The binder, an antibody Fv, covers a surface of strands and loops on a cyclic nucleotide-binding domain-containing protein from Nitrososphaerota. All structures and binding outcomes here come from computation, and none has been measured.

Target: MGEIGEVMHLARSGRLIVKLSSEARPGEILVDASGKRVGKIAELIGPVKAPYASVIPMTDRTAKLVGAKVFSAGMAKPARRQRR

Starting design: VH: QVQLTESGPGLVAPSQSLSITCTVSGFELKGATMHWVRQPPGKGLEWLVVIYTLGDTDYNSALKSRLSISKDNSKSQVFLKMNSLQTDDTAMYYCAREYEFLYWGQGTTLTVSS VL: DIELTQSPATLSVTPGDSVSLSCRASQSVIRALHWYQQKSHESPRLLIKYSDELDSGIPSRFSGSGSGTDFTLSINSVETEDFGMYFCQQSMVAELTFGGGTKLEIK

Here is the predicted structure of the unmutated complex.
């Protein structure tokens, strides 16, 4: 599936704060559901049981991303896979 | 209409520094992620650097000590500097906007020669 | 960094032939592997994204396959407009890398 988490809010710095649902590493690139690159994970934050990522954004449309799911850059598309 | 136009000195001597400018129009630079990529004559593409919307940067690890990138959002300009030029830095230099994938300028040629 | 190795370096073919171009990554990029065409004196043009997804407006004779480390670009029945350079590119990490390219030329 490749889902990494969900964008919860913007930090004061302008970074995206992503609640993680899968393992992720600093330096990893995240994409939205359409495959557009959203940002780079700068650091992991929060407790081990409820980890978050601070994400350097690649777009200025960051407010629209709040509530959106984000995926590993290796995934093509989660809902409309061409191999079907 | 989106345009990216690179401009630079064309010819420089070895050991000098490169400074090239990418001027953009048709979009707001402050909201964009911008890359520099070069291509030696008859050879492949080599990624150099990215500058993110908020000003963070990442560099090609092999070239990091010689590269810097900056931008001026009010002038819609992205700047690439490279120090300690050698003849194998001769290449076409492209700026590129990342919008889903890379959208390329037309490039500017740099020749490093005595 | 993630090295991309393309082979062969040159393909000489007659229009109408079908060809396959290889790209191999030094470590897994899953499906974050894209193909560009570059004709003489032009900037690169995106053909295929995420291994096998044709970009809008790209002819269906182009196709891609692979995941992980081994990727293929195929051209079914090469047309004269297809001659030029082909590059693969990974976007798995911030430091982008490109393959050395395959030149497709007329025999």
């Amino acid at each position: 599936m490749g889902e990494i988490g969900e964008v919860m809010h913007l930090a004061r710095s302008g970074r995206l704060i992503v609640k993680l649902s899968s393992e992720a590493r600093p330096g990893e690139i995240l994409v939205d559901a359409s495959g557009k690159r959203v940002g780079k994970i700068a650091e992991l934050i929060g407790p081990v049981k409820a980890p978050y990522a601070s994400v350097i954004p690649m777009t200025d449309r960051t407010a629209k991303l709040v509530g959106a799911k984000v995926f590993s850059a290796g995934m093509a598309k989660p809902a409309r896979r061409q191999r079907r | 209409q989106v345009q990216l136009t690179e401009s630079g000195p064309g010819l420089v001597a070895p050991s000098q520094s490169l400074s090239i400018t990418c001027t953009v129009s048709g979009f707001e630079l402050k909201g964009a992620t911008m890359h520099w990529v070069r291509q030696p004559p008859g050879k492949g593409l080599e990624w150099l650097v990215v500058i993110y919307t908020l000003g963070d940067t990442d560099y090609n690890s092999a070239l990091k000590s010689r590269l810097s990138i900056s931008k001026d959002n009010s002038k819609s300009q992205v700047f690439l500097k490279m120090n300690s030029l050698q003849t194998d830095d001769t290449a076409m230099y492209y700026c590129a906007r990342e919008y889903e994938f890379l959208y390329w300028g037309q490039g500017t040629t740099l020749t490093v020669s005595s | 960094d993630i090295e991309l190795t393309q082979s062969p370096a040159t393909l000489s073919v007659t229009p109408g032939d079908s060809v396959s171009l290889s790209c191999r990554a030094s470590q897994s990029v899953i499906r974050a592997l894209h193909w560009y065409q570059q004709k003489s004196h032009e900037s690169p043009r995106l053909l295929i994204k995420y291994s096998d997804e044709l970009d809008s407006g790209i002819p269906s004779r182009f196709s891609g396959s692979g995941s992980g480390t081994d990727f293929t670009l195929s051209i079914n029945s090469v047309e004269t407009e297809d001659f030029g350079m082909y590059f693969c590119q990974q976007s798995m990490v911030a430091e982008l890398t490109f393959g050395g390219g395959t030149k497709l030329e007329i025999k």

At the start, VH lies along the target's I56 to D60 stretch and pairs acidic side chains with R15, R37 and K40, while VL sits near G35, R37 and G74. Binder residues always carry VH or VL, and unlabelled residues are the target's. Numbering is sequential along each chain. Each mutant is built on the running best, initially the starting design, and compared with it.

## Mutant 1

Problem: VH T53 hydrogen-bonds to the P57 backbone and rests against M58 and T59, while VL A94 only grazes I29, R37 and K40. What follows from VH T53→D with VL A94→W?

Solution: Predicted affinity falls sharply. The binder docks differently, with VL W94 against I29 and K77 and VH D53 holding no lasting contact. A charge may suit the P57 to T59 stretch poorly, or the tryptophan may force the move.

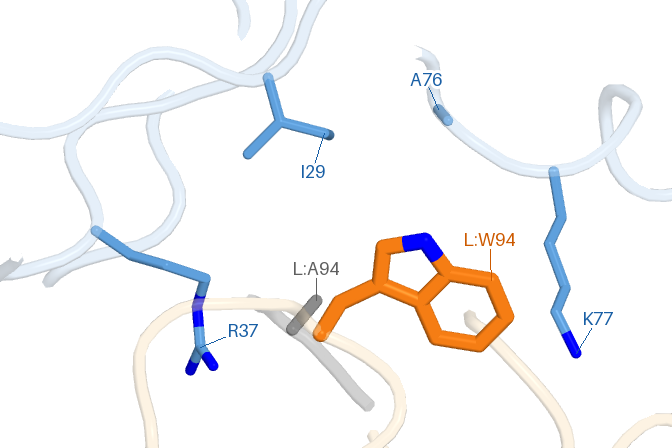
VL A94→W near I29, R37 and K77, with the old binder overlaid on the new placement, the old side chain gray, the new one orange and target residues blue. The close-ups each come from a single predicted structure, whose polar contacts are dashed; the discussion ignores those that don't recur across predictions.

## Mutant 2

Problem: VH Y52 lies against I56 and M58. VL Y50 touches G35 and A76 and hydrogen-bonds to the G35 backbone. How do VH Y52→W and VL Y50→P fare?

Solution: The mutant ranks lower. VH W52 adds I29 to its contacts, but VL P50 loses hold of the target, and the shifted binder parts VH T33 from M58. Proline has neither tyrosine's reach nor its hydroxyl, a plausible cost.

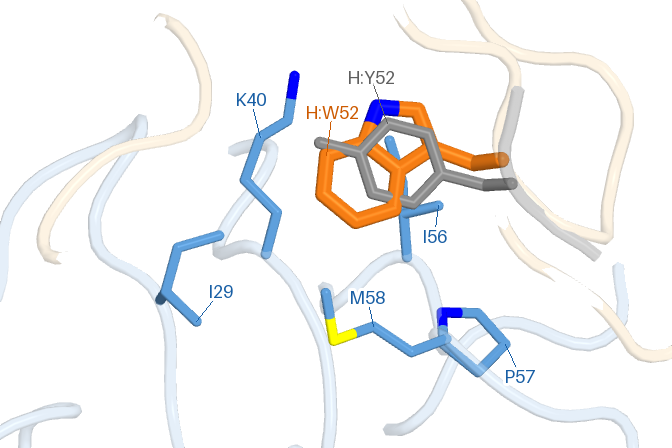
VH Y52→W beside I29, I56 and M58.

## Mutant 3

Problem: VH Y52 covers I56 and M58, and VH E98 lies against R37 in a salt bridge. What do VH Y52→N and VH E98→D do?

Solution: Predicted binding is weaker. In a different docking arrangement, VH N52 keeps only M58 and VH D98 has no stable partner. Aspartate retains the charge but is a carbon shorter, perhaps too short for R37.

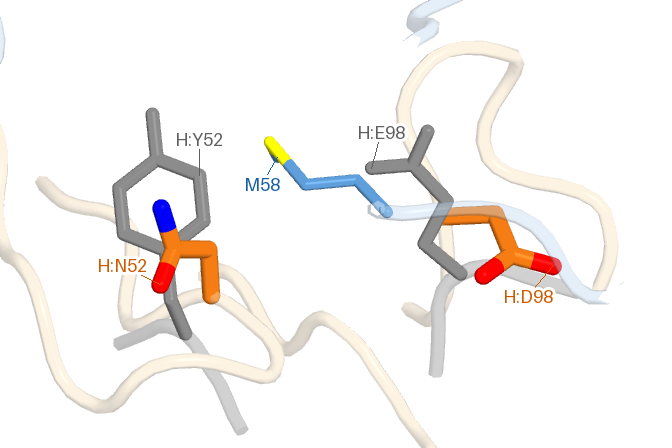
VH Y52→N and VH E98→D with M58, the old binder overlaid.

## Mutant 4

Problem: VH G31 shares a backbone hydrogen bond with D60, and VL D52 has no lasting target contact. What comes of VH G31→M and VL D52→N?

Solution: The pair is predicted to weaken binding. VH M31 leans on D60 without that bond, and VL N52 remains out of contact. The binder slides, moving VL I30 from G74 to M1. A bulky side chain may fit poorly beside D60.

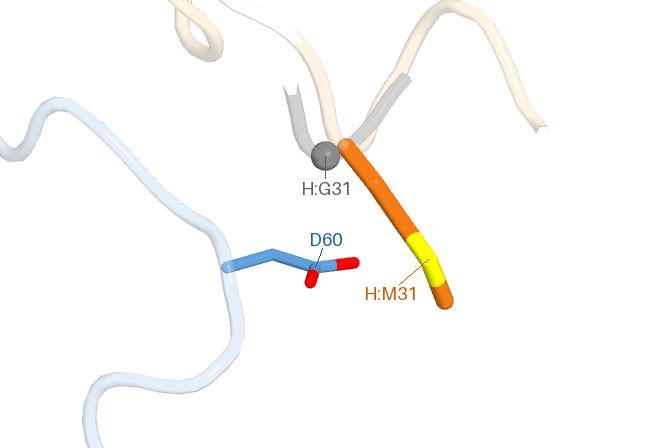
VH G31→M next to D60.

## Mutant 5

Problem: VH T53 engages P57, M58 and T59, whereas VL L96 only brushes R37. Where do VH T53→S and VL L96→E lead?

Solution: Predicted affinity falls. VL E96 forms a salt bridge with R37, but the binder sits differently and VH S53 scarcely reaches P57. The new charge pair may not repay the packing lost with threonine's methyl group.

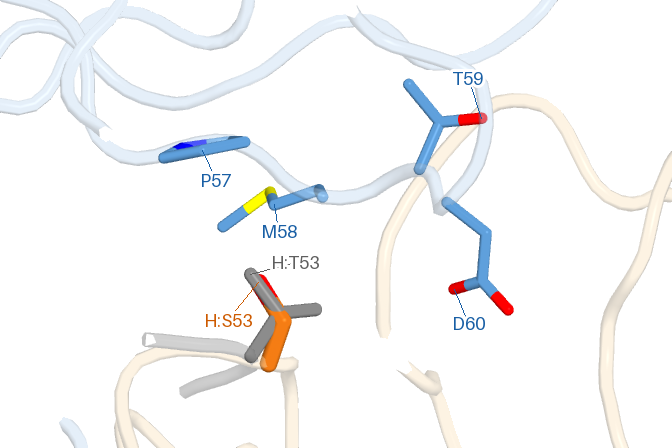
VH T53→S along P57, M58, T59 and D60.

## Mutant 6

Problem: VH G31 bonds to the D60 backbone, and VH Y52 contacts I56 and M58. How does a mutant with VH G31→Y and VH Y52→F compare?

Solution: It ranks lower. VH F52 keeps both neighbours and adds K40, while VH Y31 trades the backbone bond for packing against D60. Bulk in place of glycine is again a suspect, though the missing hydroxyl of VH Y52 may matter too.

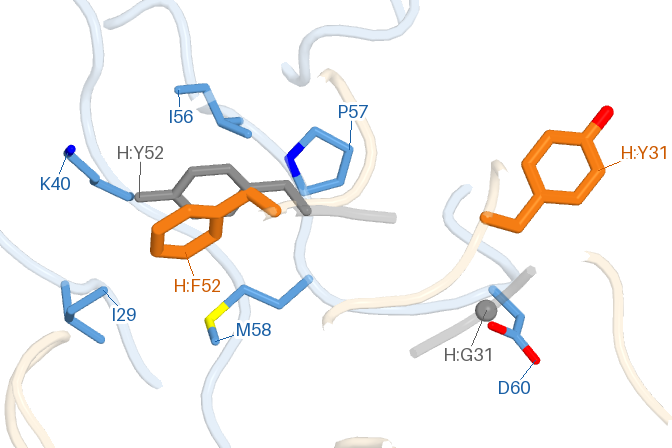
VH Y52→F and VH G31→Y with K40, I56, M58 and D60.

## Mutant 7

Problem: VL R31 makes a backbone hydrogen bond with G74, and VL M92 skims I29, S72, A73 and G74. What is the effect of VL R31→K and VL M92→L?

Solution: Predicted affinity is about the same, so the running best stays. VL L92 settles against V31 and A73, while VL K31 just grazes S34. A shift gives hydrogen bonds from VH Y99 to R61 and VL V93 to R37, but breaks the one from VL Y50 to G35. Gains and losses seem to cancel.

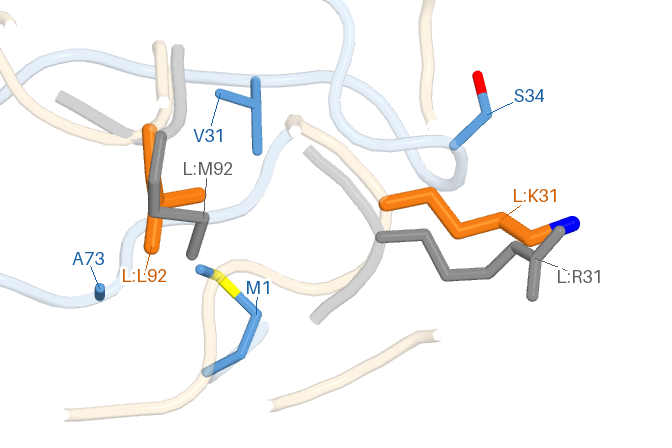
VL M92→L and VL R31→K near V31, S34 and A73, the old binder overlaid.

## Mutant 8

Problem: VH G31 has its backbone bond to D60, and VH D56 touches I56 and pairs with R15. What happens with VH G31→Y and VH D56→L?

Solution: Predicted binding is much weaker. VH L56 keeps I56 but cannot form a salt bridge, and VH Y31 hardly meets D60. As the binder moves, VH T33 lets go of M58 and VH Y52 of I56, so the damage probably extends beyond the edited positions.

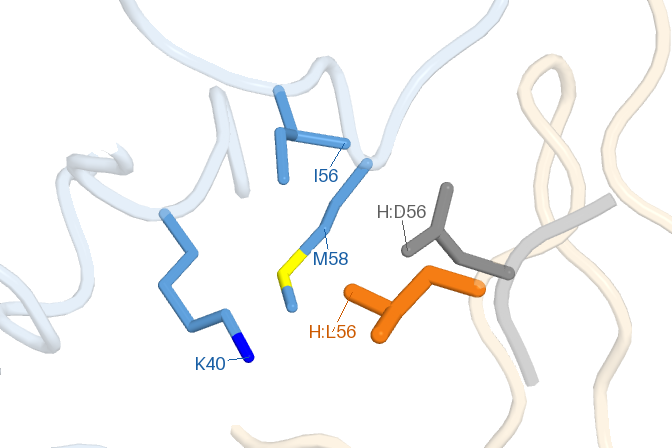
VH D56→L near K40, I56 and M58, the old binder overlaid.

## Mutant 9

Problem: VH D56 meets R15 and I56, while VL D52 has no regular partner. What results from VH D56→N and VL D52→E?

Solution: These edits are predicted to weaken binding. The binder takes up another position, with VH N56 still on I56 and VL E52 out of contact. Asparagine has aspartate's size without its charge, which points to the lost R15 salt bridge as a likely cost.

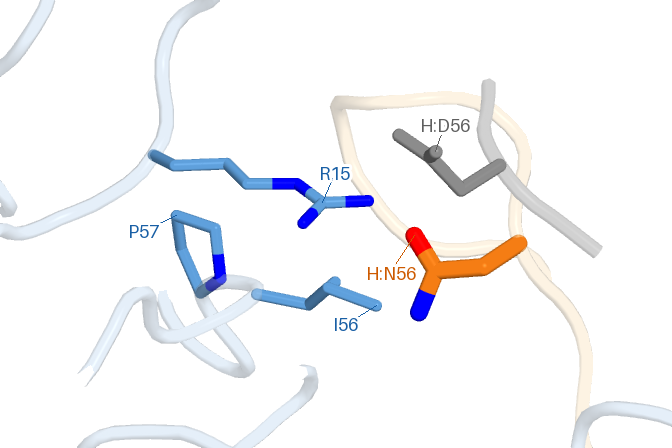
VH D56→N with R15, I56 and P57.

## Mutant 10

Problem: VH T33 rests on M58 and hydrogen-bonds to its backbone, and VL M92 lightly touches I29 and S72 to G74. How do VH T33→I and VL M92→L turn out?

Solution: The mutant ranks about level and is not carried forward. VH I33 lies against M58 and T59, VL L92 meets A73, and a shift pairs VH E100 with R61. These gains may just offset the lost hydrogen bonds to the P57, M58 and D60 backbones.

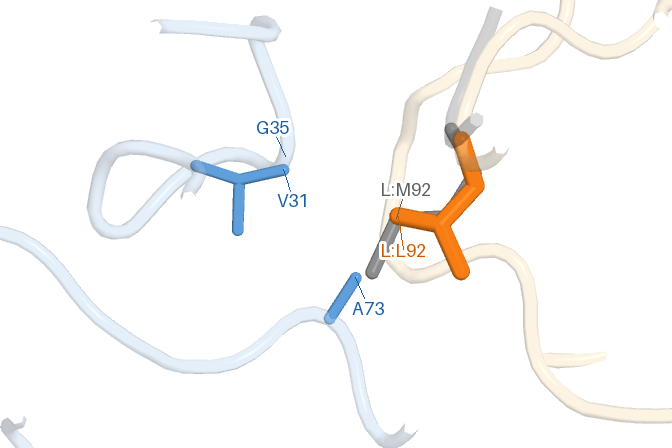
VL M92→L near V31, G35 and A73, the old binder overlaid.

## Mutant 11

Problem: VH L54 nestles against G14 and P57, and VL L54 has no lasting contact. What do VH L54→W and VL L54→M bring?

Solution: Predicted affinity falls steeply. VH W54 leaves G14 for I56, P57 and M58, while VL M54 stays off the target. The binder shifts, losing the packing of VH T33 on M58 and VL S91 on R37. Tryptophan is probably too large for leucine's spot.

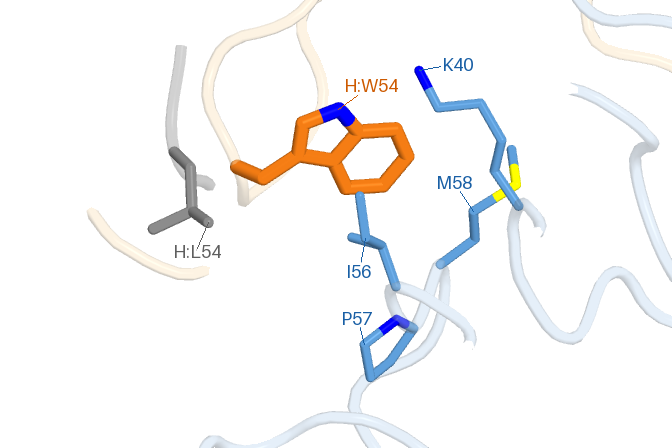
VH L54→W against I56, P57 and M58, the old binder overlaid.

## Mutant 12

Problem: VH Y99 brushes K36, and VL Y50 bonds to G35 and touches A76. How does the design respond to VH Y99→P and VL Y50→D?

Solution: It ranks far lower. VL D50 forms a salt bridge with K36 in a different docking arrangement, and VH P99 holds no contact. Proline may distort CDR-H3, and the new bridge may be a poor substitute for the tyrosine ring on G35.

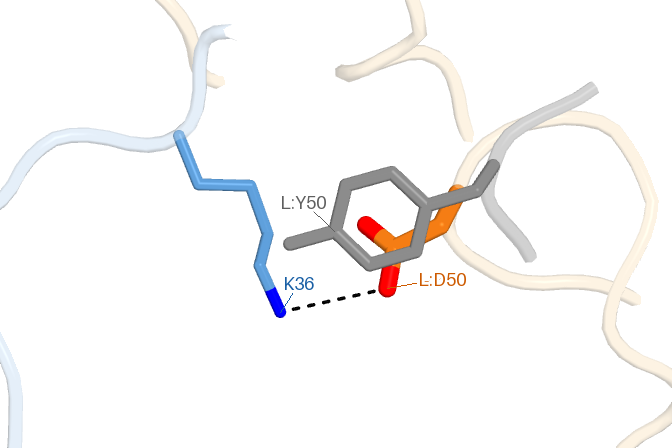
VL Y50→D beside K36, the old binder overlaid.

## Mutant 13

Problem: VH L54 contacts G14 and P57, unlike VL L54, which has no settled partner. What follows from VH L54→V and VL L54→S?

Solution: Predicted binding is weaker. VH V54 only skims G14 and I56, and VL S54 remains out of contact. VH G31 also loses D60, and VH E100 loses K36. With valine seemingly too short and tryptophan too large, leucine looks well sized here.

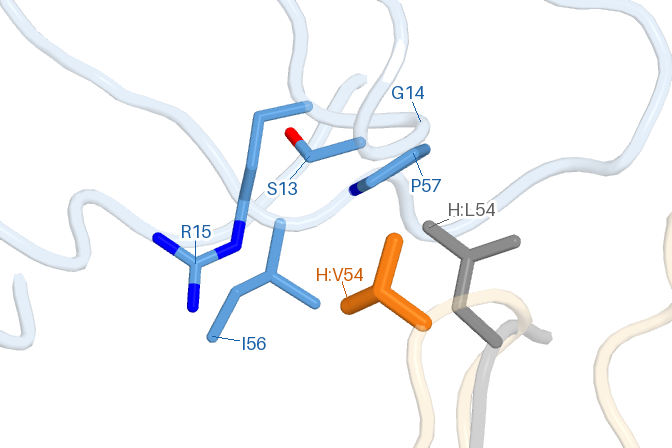
VH L54→V near G14, I56 and P57.

## Mutant 14

Problem: VH T53 bonds to P57 and touches M58 and T59, while VL M92 grazes I29 and S72 to G74. What comes of VH T53→S with VL M92→Q?

Solution: Predicted affinity falls. VH S53 keeps the hydrogen bond and T59 but loses M58, and VL Q92 makes only glancing contact. The hydroxyl alone seems insufficient, although the more polar glutamine may share the blame.

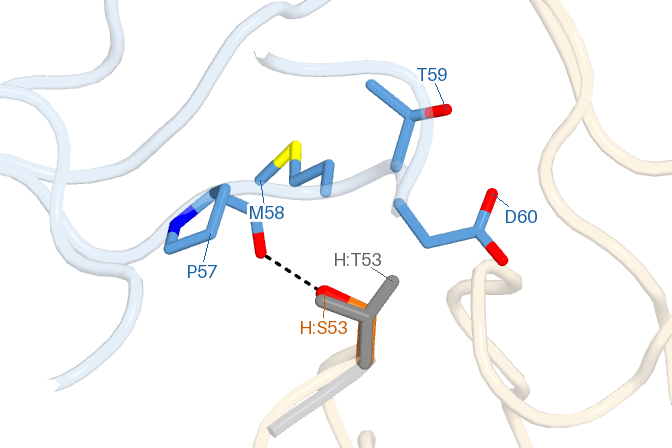
VH T53→S beside P57, M58 and T59.

## Mutant 15

Problem: VH T53 bonds to P57 and touches M58 and T59, and VL I30 lies against G74. How do VH T53→I and VL I30→V fare?

Solution: Predicted affinity rises, and this mutant becomes the running best. VH I53 presses on P57 and T59, and VL V30 keeps G74. The P57 hydrogen bond is gone, as are the VH G31 bond to D60 and the packing of VH T33 on M58. Given the aspartate and serine results, branched nonpolar bulk probably suits this stretch, though neither edit is tested alone.

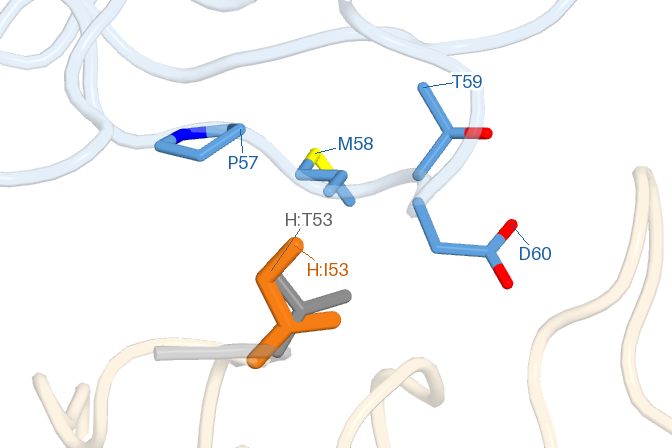
VH T53→I beside P57, M58 and T59.

## Mutant 16

Problem: In the running best, VH T33 hydrogen-bonds to the M58 backbone, and VL S91 touches R37 and makes a backbone hydrogen bond to it. What do VH T33→I and VL S91→D do?

Solution: The pair is predicted to strengthen binding, and both edits join the running best. VH I33 rests on T59 and D60, while VL D91 forms a salt bridge with K36 and a backbone bond with R37. A shift pairs VH E98 with K36 too and gives VH E100 backbone bonds to K36 and D60, though VH D56 loses R15 and VH Y52 loses I56. Acids gathering around K36 may explain the gain, but VH T33→I could contribute despite the level result of mutant 10.

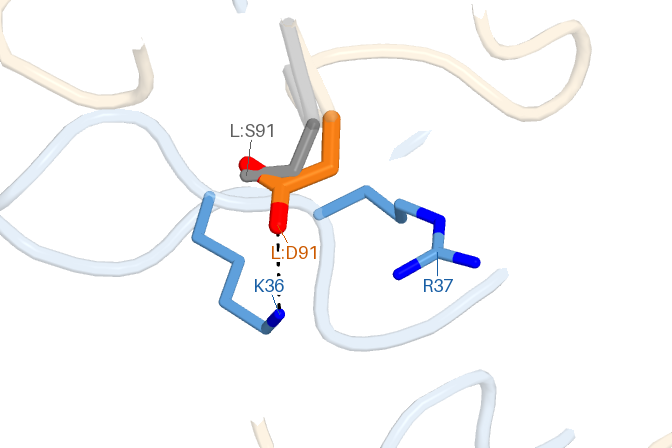
VL S91→D with K36 and R37, the old binder overlaid.

## Mutant 17

Problem: VH E100 now pairs with R61 and makes backbone bonds to K36 and D60, and VL M92 contacts G35 and A73. Where do VH E100→D and VL M92→F lead?

Solution: The mutant ranks lower. VH D100 keeps R61 and K36 but loses the D60 bond, and its charge sits close to that acidic residue. VL F92 adds M1 and V31, while VL A32 loses K36. Repulsion from D60 or crowding by the ring may outweigh the extra packing.

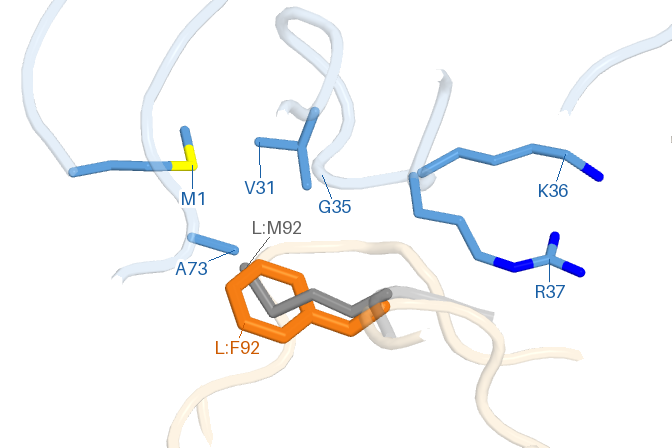
VL M92→F among M1, V31, G35 and A73.

## What the target wants

The overall best is mutant 16, which carries VH T33→I, VH T53→I, VL I30→V and VL S91→D. It ranks far higher than the start, and its interface is predicted with confidence.

Final design: VH: QVQLTESGPGLVAPSQSLSITCTVSGFELKGAIMHWVRQPPGKGLEWLVVIYILGDTDYNSALKSRLSISKDNSKSQVFLKMNSLQTDDTAMYYCAREYEFLYWGQGTTLTVSS VL: DIELTQSPATLSVTPGDSVSLSCRASQSVVRALHWYQQKSHESPRLLIKYSDELDSGIPSRFSGSGSGTDFTLSINSVETEDFGMYFCQQDMVAELTFGGGTKLEIK

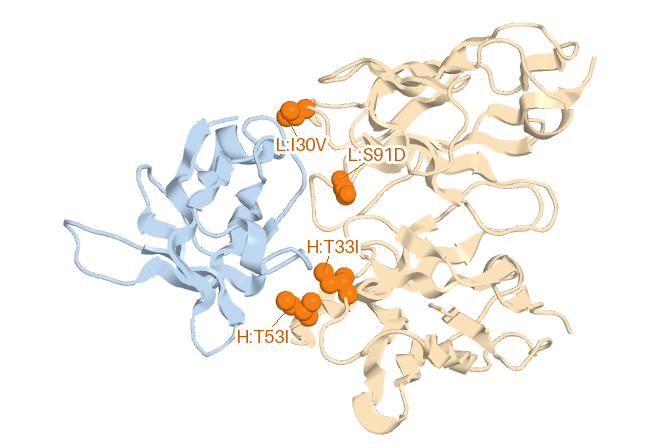
The whole final complex, with the target pale blue, the binder pale orange and side chains that differ from the start as orange spheres.

Because edits always come in pairs, preferences at single positions are inferences. Along P57 to D60, the predictions favor medium-sized nonpolar side chains, namely VH I33, VH I53 and VH L54, with the VH Y52 ring on M58. Against the basic residues they favor well-placed acids: VL D91 at K36, VH E98 at K36 and R37, VH D58 at K40 and VH E100 at R61. VH D56 is worth keeping, although it ends up touching I56 without its R15 bridge. The loop from S34 to K36 takes backbone bonds from VL R31 and VL A32, and packing from VL V30, VL Y50 and VL M92.

The predictions disfavor bulk at VH G31, serine or aspartate in place of VH I53, resizing VH L54, shortening VH E98 or VH E100, and replacing VH Y52 or VL Y50. They also give little reason to chase a new salt bridge at the expense of existing packing.